How does a small helical protein grip a surface where oily side chains lie among charged ones? It must cover the nonpolar patches without stranding polar groups away from water. That is the problem posed by this site on a helix-turn-helix transcriptional regulator from Eubacteriales.

Target: MALKDRIKEERVKLNLNQVELAKIFNVTKQTVSNWESGNRIPDTLMLTKLADFFNISVDSLLGRPSLDRKDSNDKFIDELDSPDDIKELIKVFMSLDEESKEKMLKIAQVFIDEEKQNK

Starting minibinder: MLEELMRMFRELAERLKTYTLEELKKVMDRGRKGYVAIHLELQEEYEKEKSRKKKERLKKEIRVLDLMYRLFVRIVSKAMREAEERERRQ

Predicted structure:
């Protein structure tokens, strides 16, 4: 799988459009479009940022066979997103101080119920 | 606090089981817009911050935000697939 396809695939998995991804990385929509069409290749620093954001390795983002792949079998199970994302969430959340943990709980309400955003 | 966070996502997943596909699309759209707005706010705060320790804290907060959004998308996407299947079988 080529880098352009991997970037698009990961963006779509997160239900983000090109404008939104561009805002997150402080680039133009045209830049994201060029990445996903293969007209431009992100530089090394940007590749690292993209991989970190998508929570995958740079090798996986580049489309390299990062493992002795079980992707076809694991796809049916991994549609629930792997336990690795949940493990990472737990790990980083637990590393926050109390004030930051409270902040993140309030932010979680935004995702879950917009009506509760009203305080 | 971890327990409360995970409970919130479990309750969301349970609640969404009865939603129509149209309602689930609205849930996804609202969550996405909220996520993007908050991410931009935290990123701006991170870029303005001069304290190395506070920048490290903000980086972890952004990481948690991104991971929470990934979990949210997974939950809603699963519910949307299940709702689509129910409506197709009608």
């Amino acid at each position: 799988m080529a880098l352009k396809d991997r970037i698009k695939e990961e963006r779509v998995k997160l239900n983000l459009n090109q404008v939104e991804l561009a805002k997150i990385f402080n680039v133009t929509k045209q830049t994201v479009s060029n990445w996903e069409s293969g007209n431009r290749i992100p530089d090394t620093l940007m590749l690292t940022k993209l991989a970190d954001f998508f929570n995958i390795s740079v090798d996986s983002l580049l489309g390299r066979p990062s493992l002795d792949r079980k992707d076809s079998n694991d796809k049916f199970i991994d549609e629930l997103d792997s336990p690795d994302d949940i493990k990472e969430l737990i790990k980083v959340f637990m590393s926050l101080d109390e004030e930051s943990k409270e902040k993140m709980l309030k932010i979680a309400q935004v995702f879950i119920d917009e009506e509760k955003q009203n305080k | 606090m971890l327990e409360e966070l995970m409970r919130m996502f479990r309750e969301l997943a349970e609640r969404l089981k009865t939603y129509t596909l149209e309602e689930l699309k609205k849930v996804m759209d609202r969550g996405r817009k909220g996520y993007v707005a908050i991410h931009l706010e935290l990123q701006e705060e991170y870029e303005k911050e001069k304290s190395r320790k506070k920048k490290e804290r903000l980086k972890k907060e952004i990481r948690v935000l991104d991971l929470m959004y990934r979990l949210f998308v997974r939950i809603v996407s699963k519910a949307m697939r299940e709702a689509e299947e129910r409506e197709r079988r009608q």

Every structure here is a computed model, and every binding outcome a prediction drawn from it. Each design makes swaps in the running best binder, at first the starting one, and is compared with it. Swaps carry forward only where stated.

## Design 1

Binder Asp66 rests against target Phe53, while Lys78 grazes target Leu80. What does Asp66Asn/Lys78Glu do?

Prediction: The design matches the running best in silico. Asn66 keeps the same partner and Glu78 has no steady one, so the interface changes little.

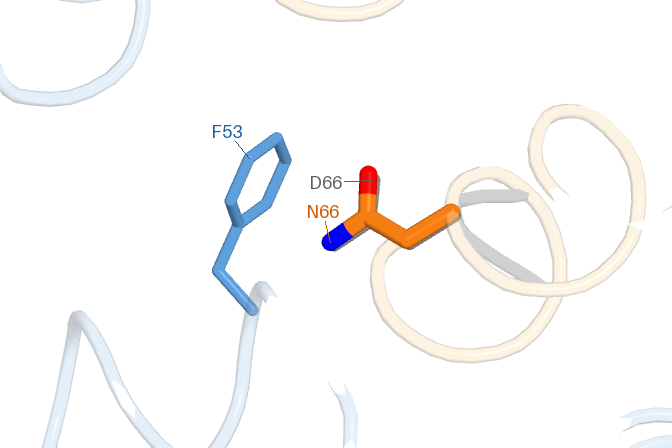
Asp66Asn beside target Phe53, with the old side chain gray, the new one orange and target residues blue. These views use one predicted model apiece and draw its polar contacts as dashes; the text counts only contacts that most of the models share.

## Design 2

Binder Arg15 hydrogen-bonds to target Ile112, Met28 touches target Asn15, and Arg63 and Arg70 form salt bridges with target Glu88 and Asp85. What follows from Arg15Ala/Met28Leu/Arg63Gln/Arg70His?

Prediction: In silico, performance holds level. Ala15 and Leu28 lose contact and His70 only brushes target Asp52, but Gln63 hydrogen-bonds to Glu88. Neither salt bridge seems indispensable.

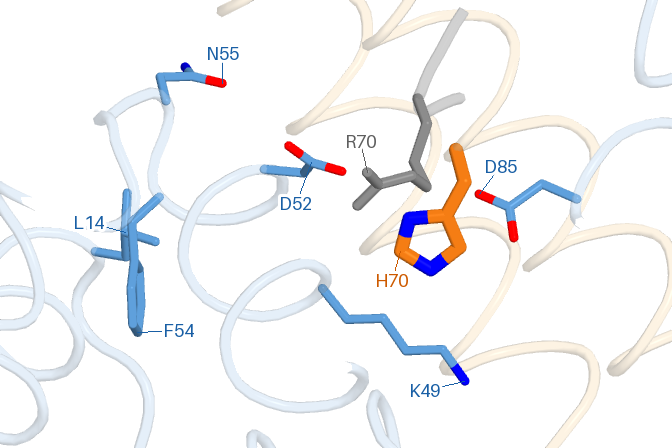
Arg70His with target Leu14, Phe54, Asn55 and Asp85.

## Design 3

Binder Leu5 lies against target Phe93 and Leu105, and Val36 against target Glu20. How does Leu5Tyr/Val36Asn fare?

Prediction: It ties with the running best in silico. Tyr5 additionally reaches target Leu89 and Ala108 while Asn36 disengages, so gains and losses may cancel.

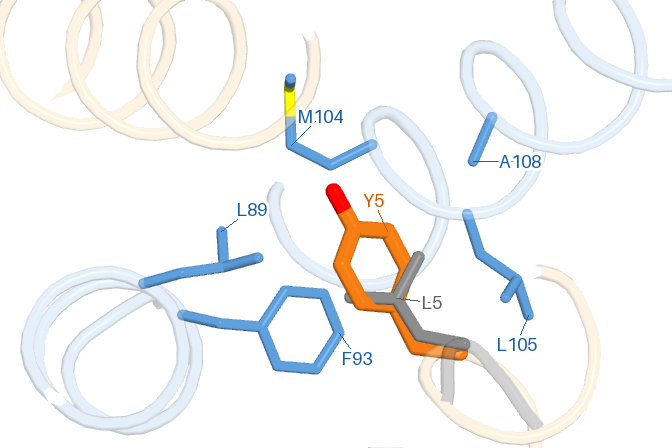
Leu5Tyr among target Leu89, Phe93, Leu105 and Ala108, with the old binder overlaid on the new pose.

## Design 4

Binder Met28 touches target Asn15, His39 meets target Ile24, and Arg57 pairs with target Asp97. Met68 nestles among the target's Leu89, Ile107, Ala108 and Phe111. What about Met28Arg/His39Tyr/Arg57Lys/Met68Gln?

Prediction: This design outperforms in silico and becomes the running best. Arg28 and Tyr39 keep their partners, Lys57 bridges both Asp97 and target Glu99, and Gln68 hydrogen-bonds to the backbone of target Met104. The added polar pairings may help, but no swap can be credited alone.

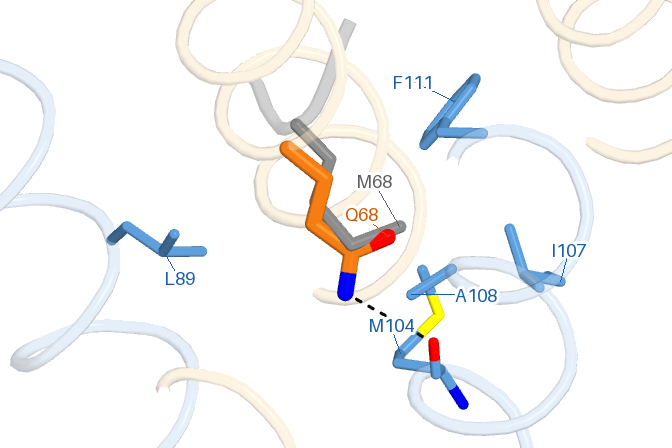
Met68Gln with target Leu89, Met104, Ile107, Ala108 and Phe111.

## Design 5

Binder Leu58 skims target Lys103, and Gln68 bonds to target Met104. What happens with Leu58Trp/Gln68Trp?

Prediction: It underperforms by a wide margin in silico. Trp58 remains peripheral. Trp68 touches target Ala108 and Phe111 without the hydrogen bond, and binder Tyr35 and Ile38 lose nonpolar contacts. Crowding at 68 is a plausible cause.

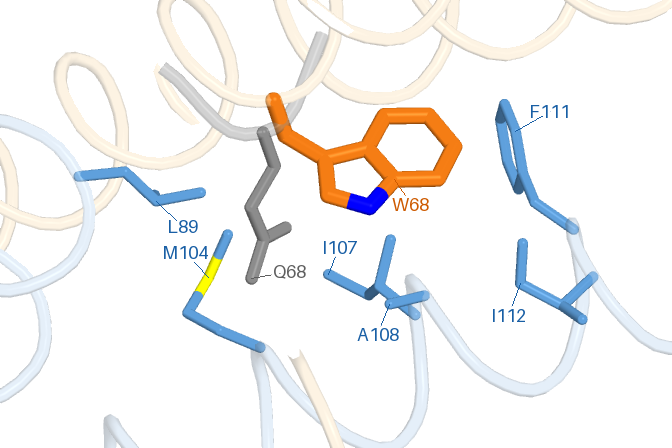
Gln68Trp with target Met104, Ala108 and Phe111.

## Design 6

Binder Glu4 leans on target Leu105, and Tyr35 on target Phe111. Where does Glu4Trp/Tyr35Phe lead?

Prediction: The result is a draw in silico. Trp4 stays on Leu105, while the binder shifts and Phe35 meets target Arg64 instead. That movement obscures each swap's effect.

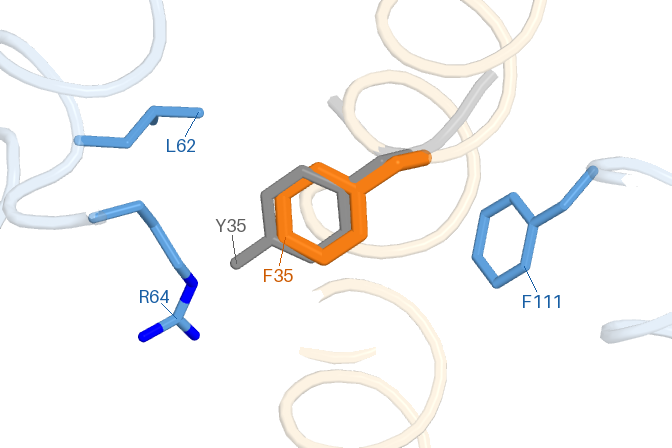
Tyr35Phe with target Leu62, Arg64 and Phe111, the old binder overlaid on the new pose.

## Design 7

Binder Leu12, Gln68 and Phe72 contact target Ile112, Met104 and Phe111 respectively, and Arg74 pairs with target Asp85. What does Leu12Phe/Gln68Met/Phe72Tyr/Arg74Ser bring?

Prediction: Little changes in silico. Phe12 and Tyr72 keep their partners, Met68 trades the hydrogen bond for nonpolar packing, and Ser74 hydrogen-bonds to target Asp81. The replacement contacts apparently suffice.

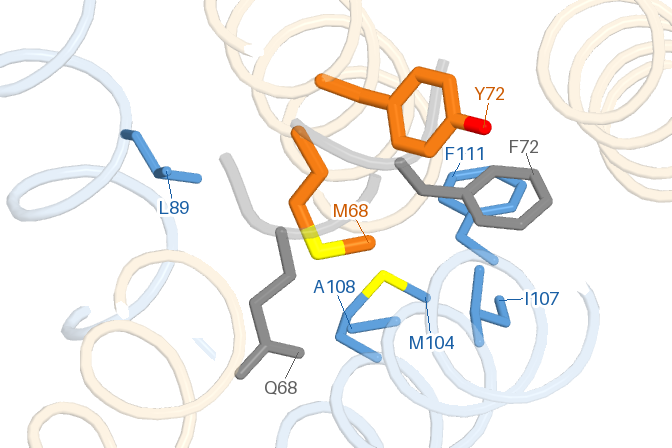
Gln68Met/Phe72Tyr with target Met104, Ile107, Ala108 and Phe111.

## Design 8

Binder Glu45 pairs with target Lys103, while Asp66 and Leu71 lightly touch target Phe53 and Leu89. How does Glu45Gln/Asp66Gly/Leu71Pro compare?

Prediction: In silico, it underperforms. Gln45 gives up the salt bridge, Gly66 loses contact, and Pro71 meets target Ile86. Glycine and proline both tend to destabilize helices, which may matter here in the binder's third helix.

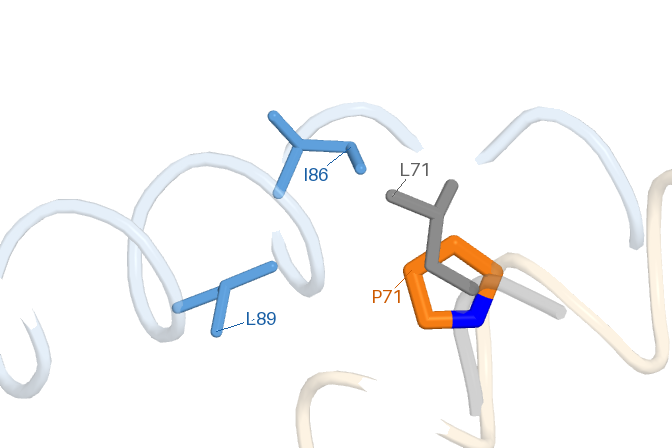
Leu71Pro near target Ile86 and Leu89.

## Design 9

Binder Tyr19 hydrogen-bonds to target Glu114, and Arg70 to the backbone of target Phe54. What comes of Tyr19Asn/Arg70Leu?

Prediction: The design keeps pace in silico. Asn19 scarcely reaches Glu114 and Leu70 has no steady partner, suggesting that both bonds are dispensable.

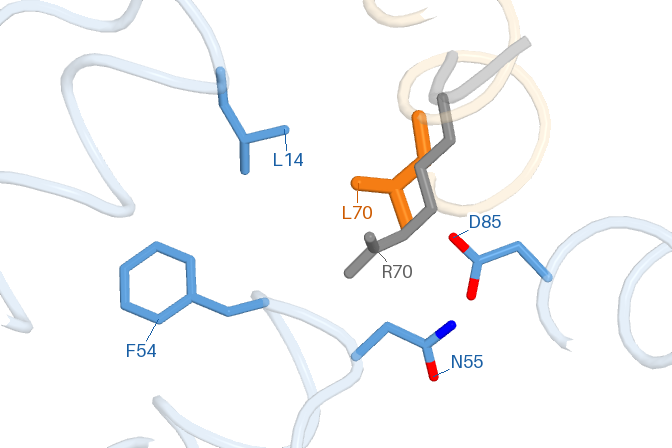
Arg70Leu with target Leu14, Phe54, Asn55 and Asp85.

## Design 10

Binder Leu2 sits against target Ile90, Phe93 and Met94. Arg63 bonds to target Asn55 and Glu88, and Val73 grazes target Leu14. What should we expect from Leu2Trp/Arg63Phe/Val73Ile?

Prediction: It underperforms the running best in silico. The binder shifts, Trp2 exchanges Met94 for target Leu89, and Ile73 loses contact. Phe63 lies against Glu88 but cannot hydrogen-bond to it, a possible cost.

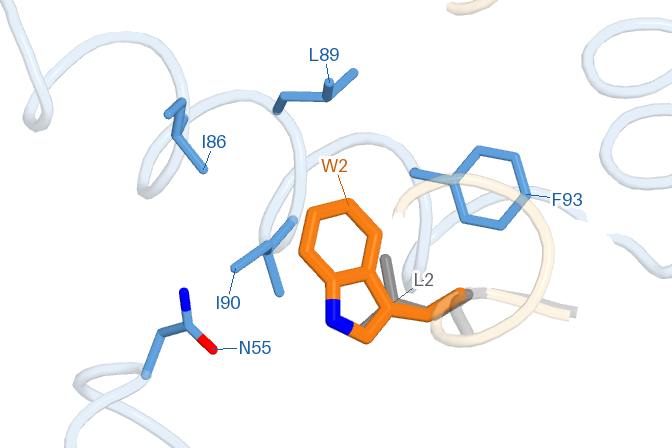
Leu2Trp with target Leu89, Ile90 and Phe93, the old binder overlaid on the new pose.

## Design 11

Binder Phe9 contacts target Ala108 and Ile112, Arg63 bonds to target Asn55 and Glu88, and Arg70 to target Phe54. What is the effect of Phe9Val/Arg63Ile/Arg70Glu?

Prediction: The design underperforms severely in silico. The pose moves, Val9 and Glu70 have no steady partners, and Ile63 retains only target Val92. Since histidine and leucine were tolerated at 70, losing that arginine is an unlikely explanation by itself. Its reversed charge, the smaller residue at 9 or the nonpolar one at 63 could each contribute.

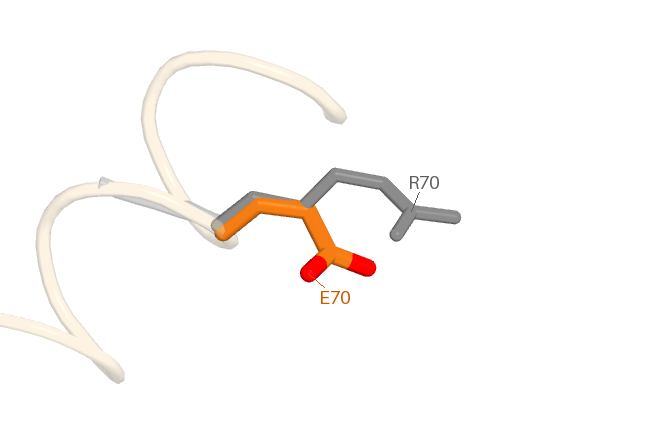
Arg70Glu, with the old binder overlaid on the new pose and no target residue close enough to draw.

## Design 12

Binder Lys57 bridges target Asp97 and Glu99, and Gln68 bonds to target Met104. What does reverting both, Lys57Arg/Gln68Met, do?

Prediction: No clear difference emerges in silico. Arg57 sits near the like charge of target Lys103, and Met68 rests on target Ile107, Ala108 and Phe111. The polar pairings gained in design 4 therefore seem insufficient to explain its advance.

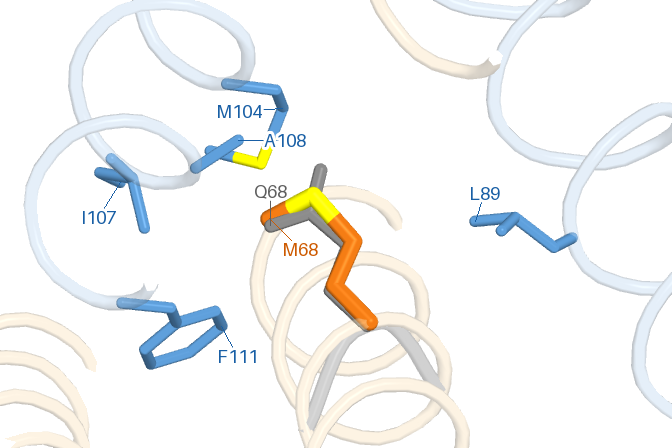
Gln68Met with target Ile107, Ala108 and Phe111, the old binder overlaid on the new pose.

## Design 13

Binder Val64 fits among target Val92, Phe93, Leu96 and Met104, while Arg74 pairs with target Asp85. How does Val64Ile/Arg74Phe turn out?

Prediction: In silico, it underperforms heavily. The binder moves, Ile64 trades Leu96 for target Leu89, and Phe74 just brushes target Leu80. Serine was tolerated at 74, so the likelier problems are extra bulk at 64 or an oily ring in polar surroundings at 74.

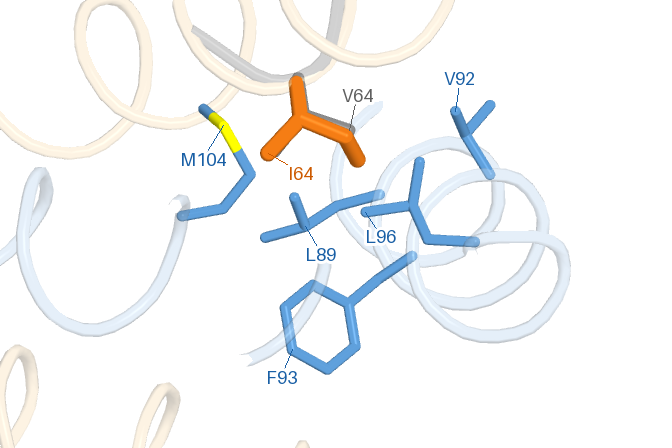
Val64Ile among target Leu89, Val92, Phe93, Leu96 and Met104, the old binder overlaid on the new pose.

## Design 14

Binder Tyr35 leans on target Phe111, and Asp66 grazes target Phe53. Both swaps in Tyr35Phe/Asp66Asn have appeared before, so what do they do together?

Prediction: The pair outperforms in silico, giving a new running best. Phe35 touches both target rings, and Asn66 hydrogen-bonds to the backbone of Phe53. Shedding a hydroxyl and a charge may suit this aromatic patch. Neither swap brought a gain in its earlier company, so context seems to matter.

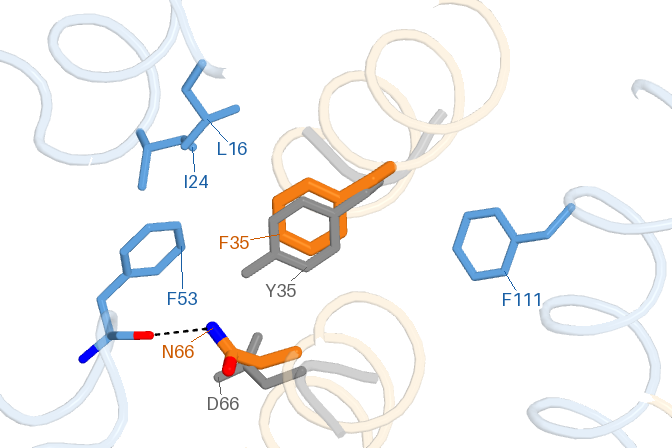
Tyr35Phe/Asp66Asn with target Leu16, Ile24, Phe53 and Phe111.

## Design 15

Binder Met1 lies among the target's Phe93, Glu98, Lys101, Glu102 and Leu105, and Gly31 skims target Phe111. What results from Met1Glu/Gly31Phe?

Prediction: This one underperforms in silico. Phe31 reaches Phe111 and target Glu115, but binder Tyr69 loses Phe111. Glu1 sits close to Glu98 and Glu102, so charge repulsion is a likely contributor.

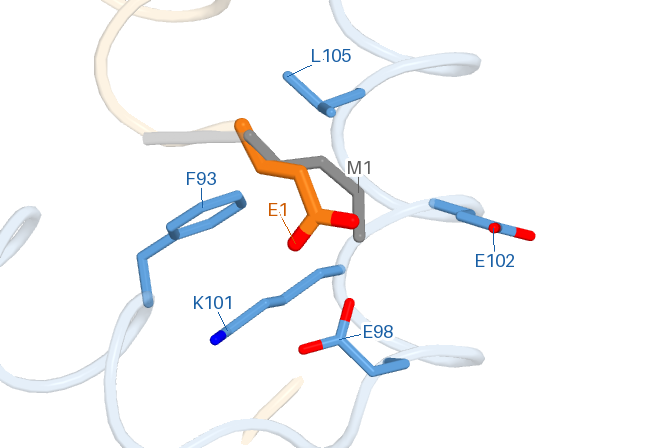
Met1Glu with target Phe93, Glu98, Lys101, Glu102 and Leu105.

## Design 16

Binder Arg10 has no steady partner, Glu61 bonds to target Ser100 and Lys103 beside Met104, and Arg63 bonds to target Asn55 and Glu88. What does Arg10Gln/Glu61Trp/Arg63Lys yield?

Prediction: It outperforms the running best in silico and takes its place. Gln10 stays unengaged and Lys63 preserves arginine's contacts. Trp61 loses the salt bridge but still hydrogen-bonds to Ser100 and lies against Lys103 and Met104. Its broad ring may cover them better, though the contacts alone do not explain the gain.

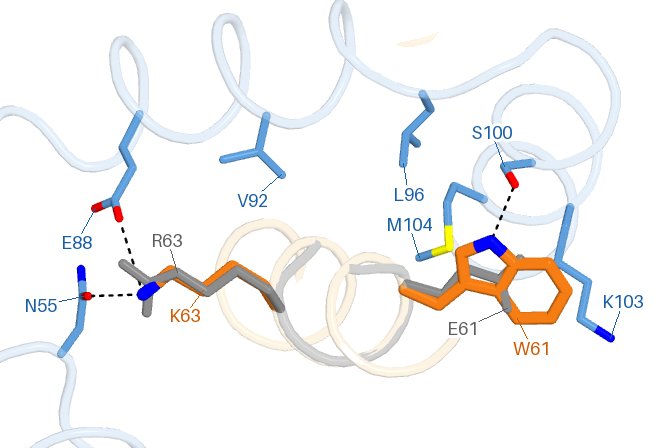
Glu61Trp/Arg63Lys with target Asn55, Glu88, Val92, Ser100, Lys103 and Met104.

## What the target wants

Design 16 is the overall best, carrying the swaps of designs 4, 14 and 16. It far outperforms the starting binder in silico, with a confidently modeled interface.

Final binder: MLEELMRMFQELAERLKTYTLEELKKVRDRGRKGFVAIYLELQEEYEKEKSRKKKEKLKKWIKVLNLQYRLFVRIVSKAMREAEERERRQ

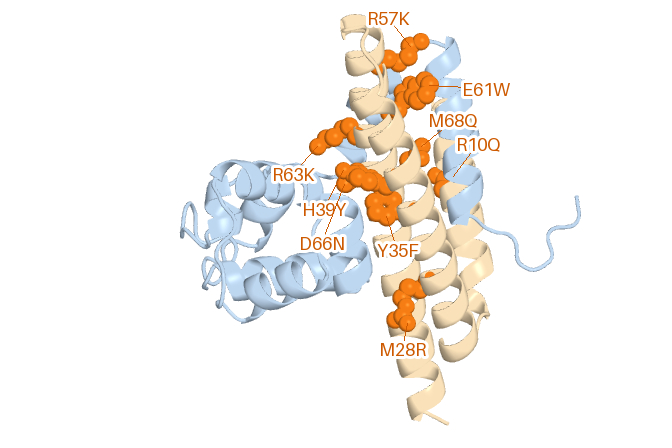
The final complex, with the target pale blue, the binder pale orange and side chains that differ from the start as orange spheres.

The predictions favor a nonpolar core. Binder Met1, Leu2, Leu5 and Val64 cover target Phe93, Met8 and Leu12 meet target Ile112, and Phe35, Leu65, Tyr69 and Phe72 surround target Phe111. On the binder, they also favor aromatics at 39 and 61, glutamine or methionine at 68, asparagine at 66 alongside Phe35, and a hydrogen-bond donor at 63 facing target Glu88. Binder positions 15 and 70 appear more forgiving.

The predictions argue against an acid at binder position 1, nonpolar residues at 63, extra bulk at 64 or 68, phenylalanine at 74, and glycine or proline within the third helix. Because the swaps came in groups, each of these preferences remains an inference.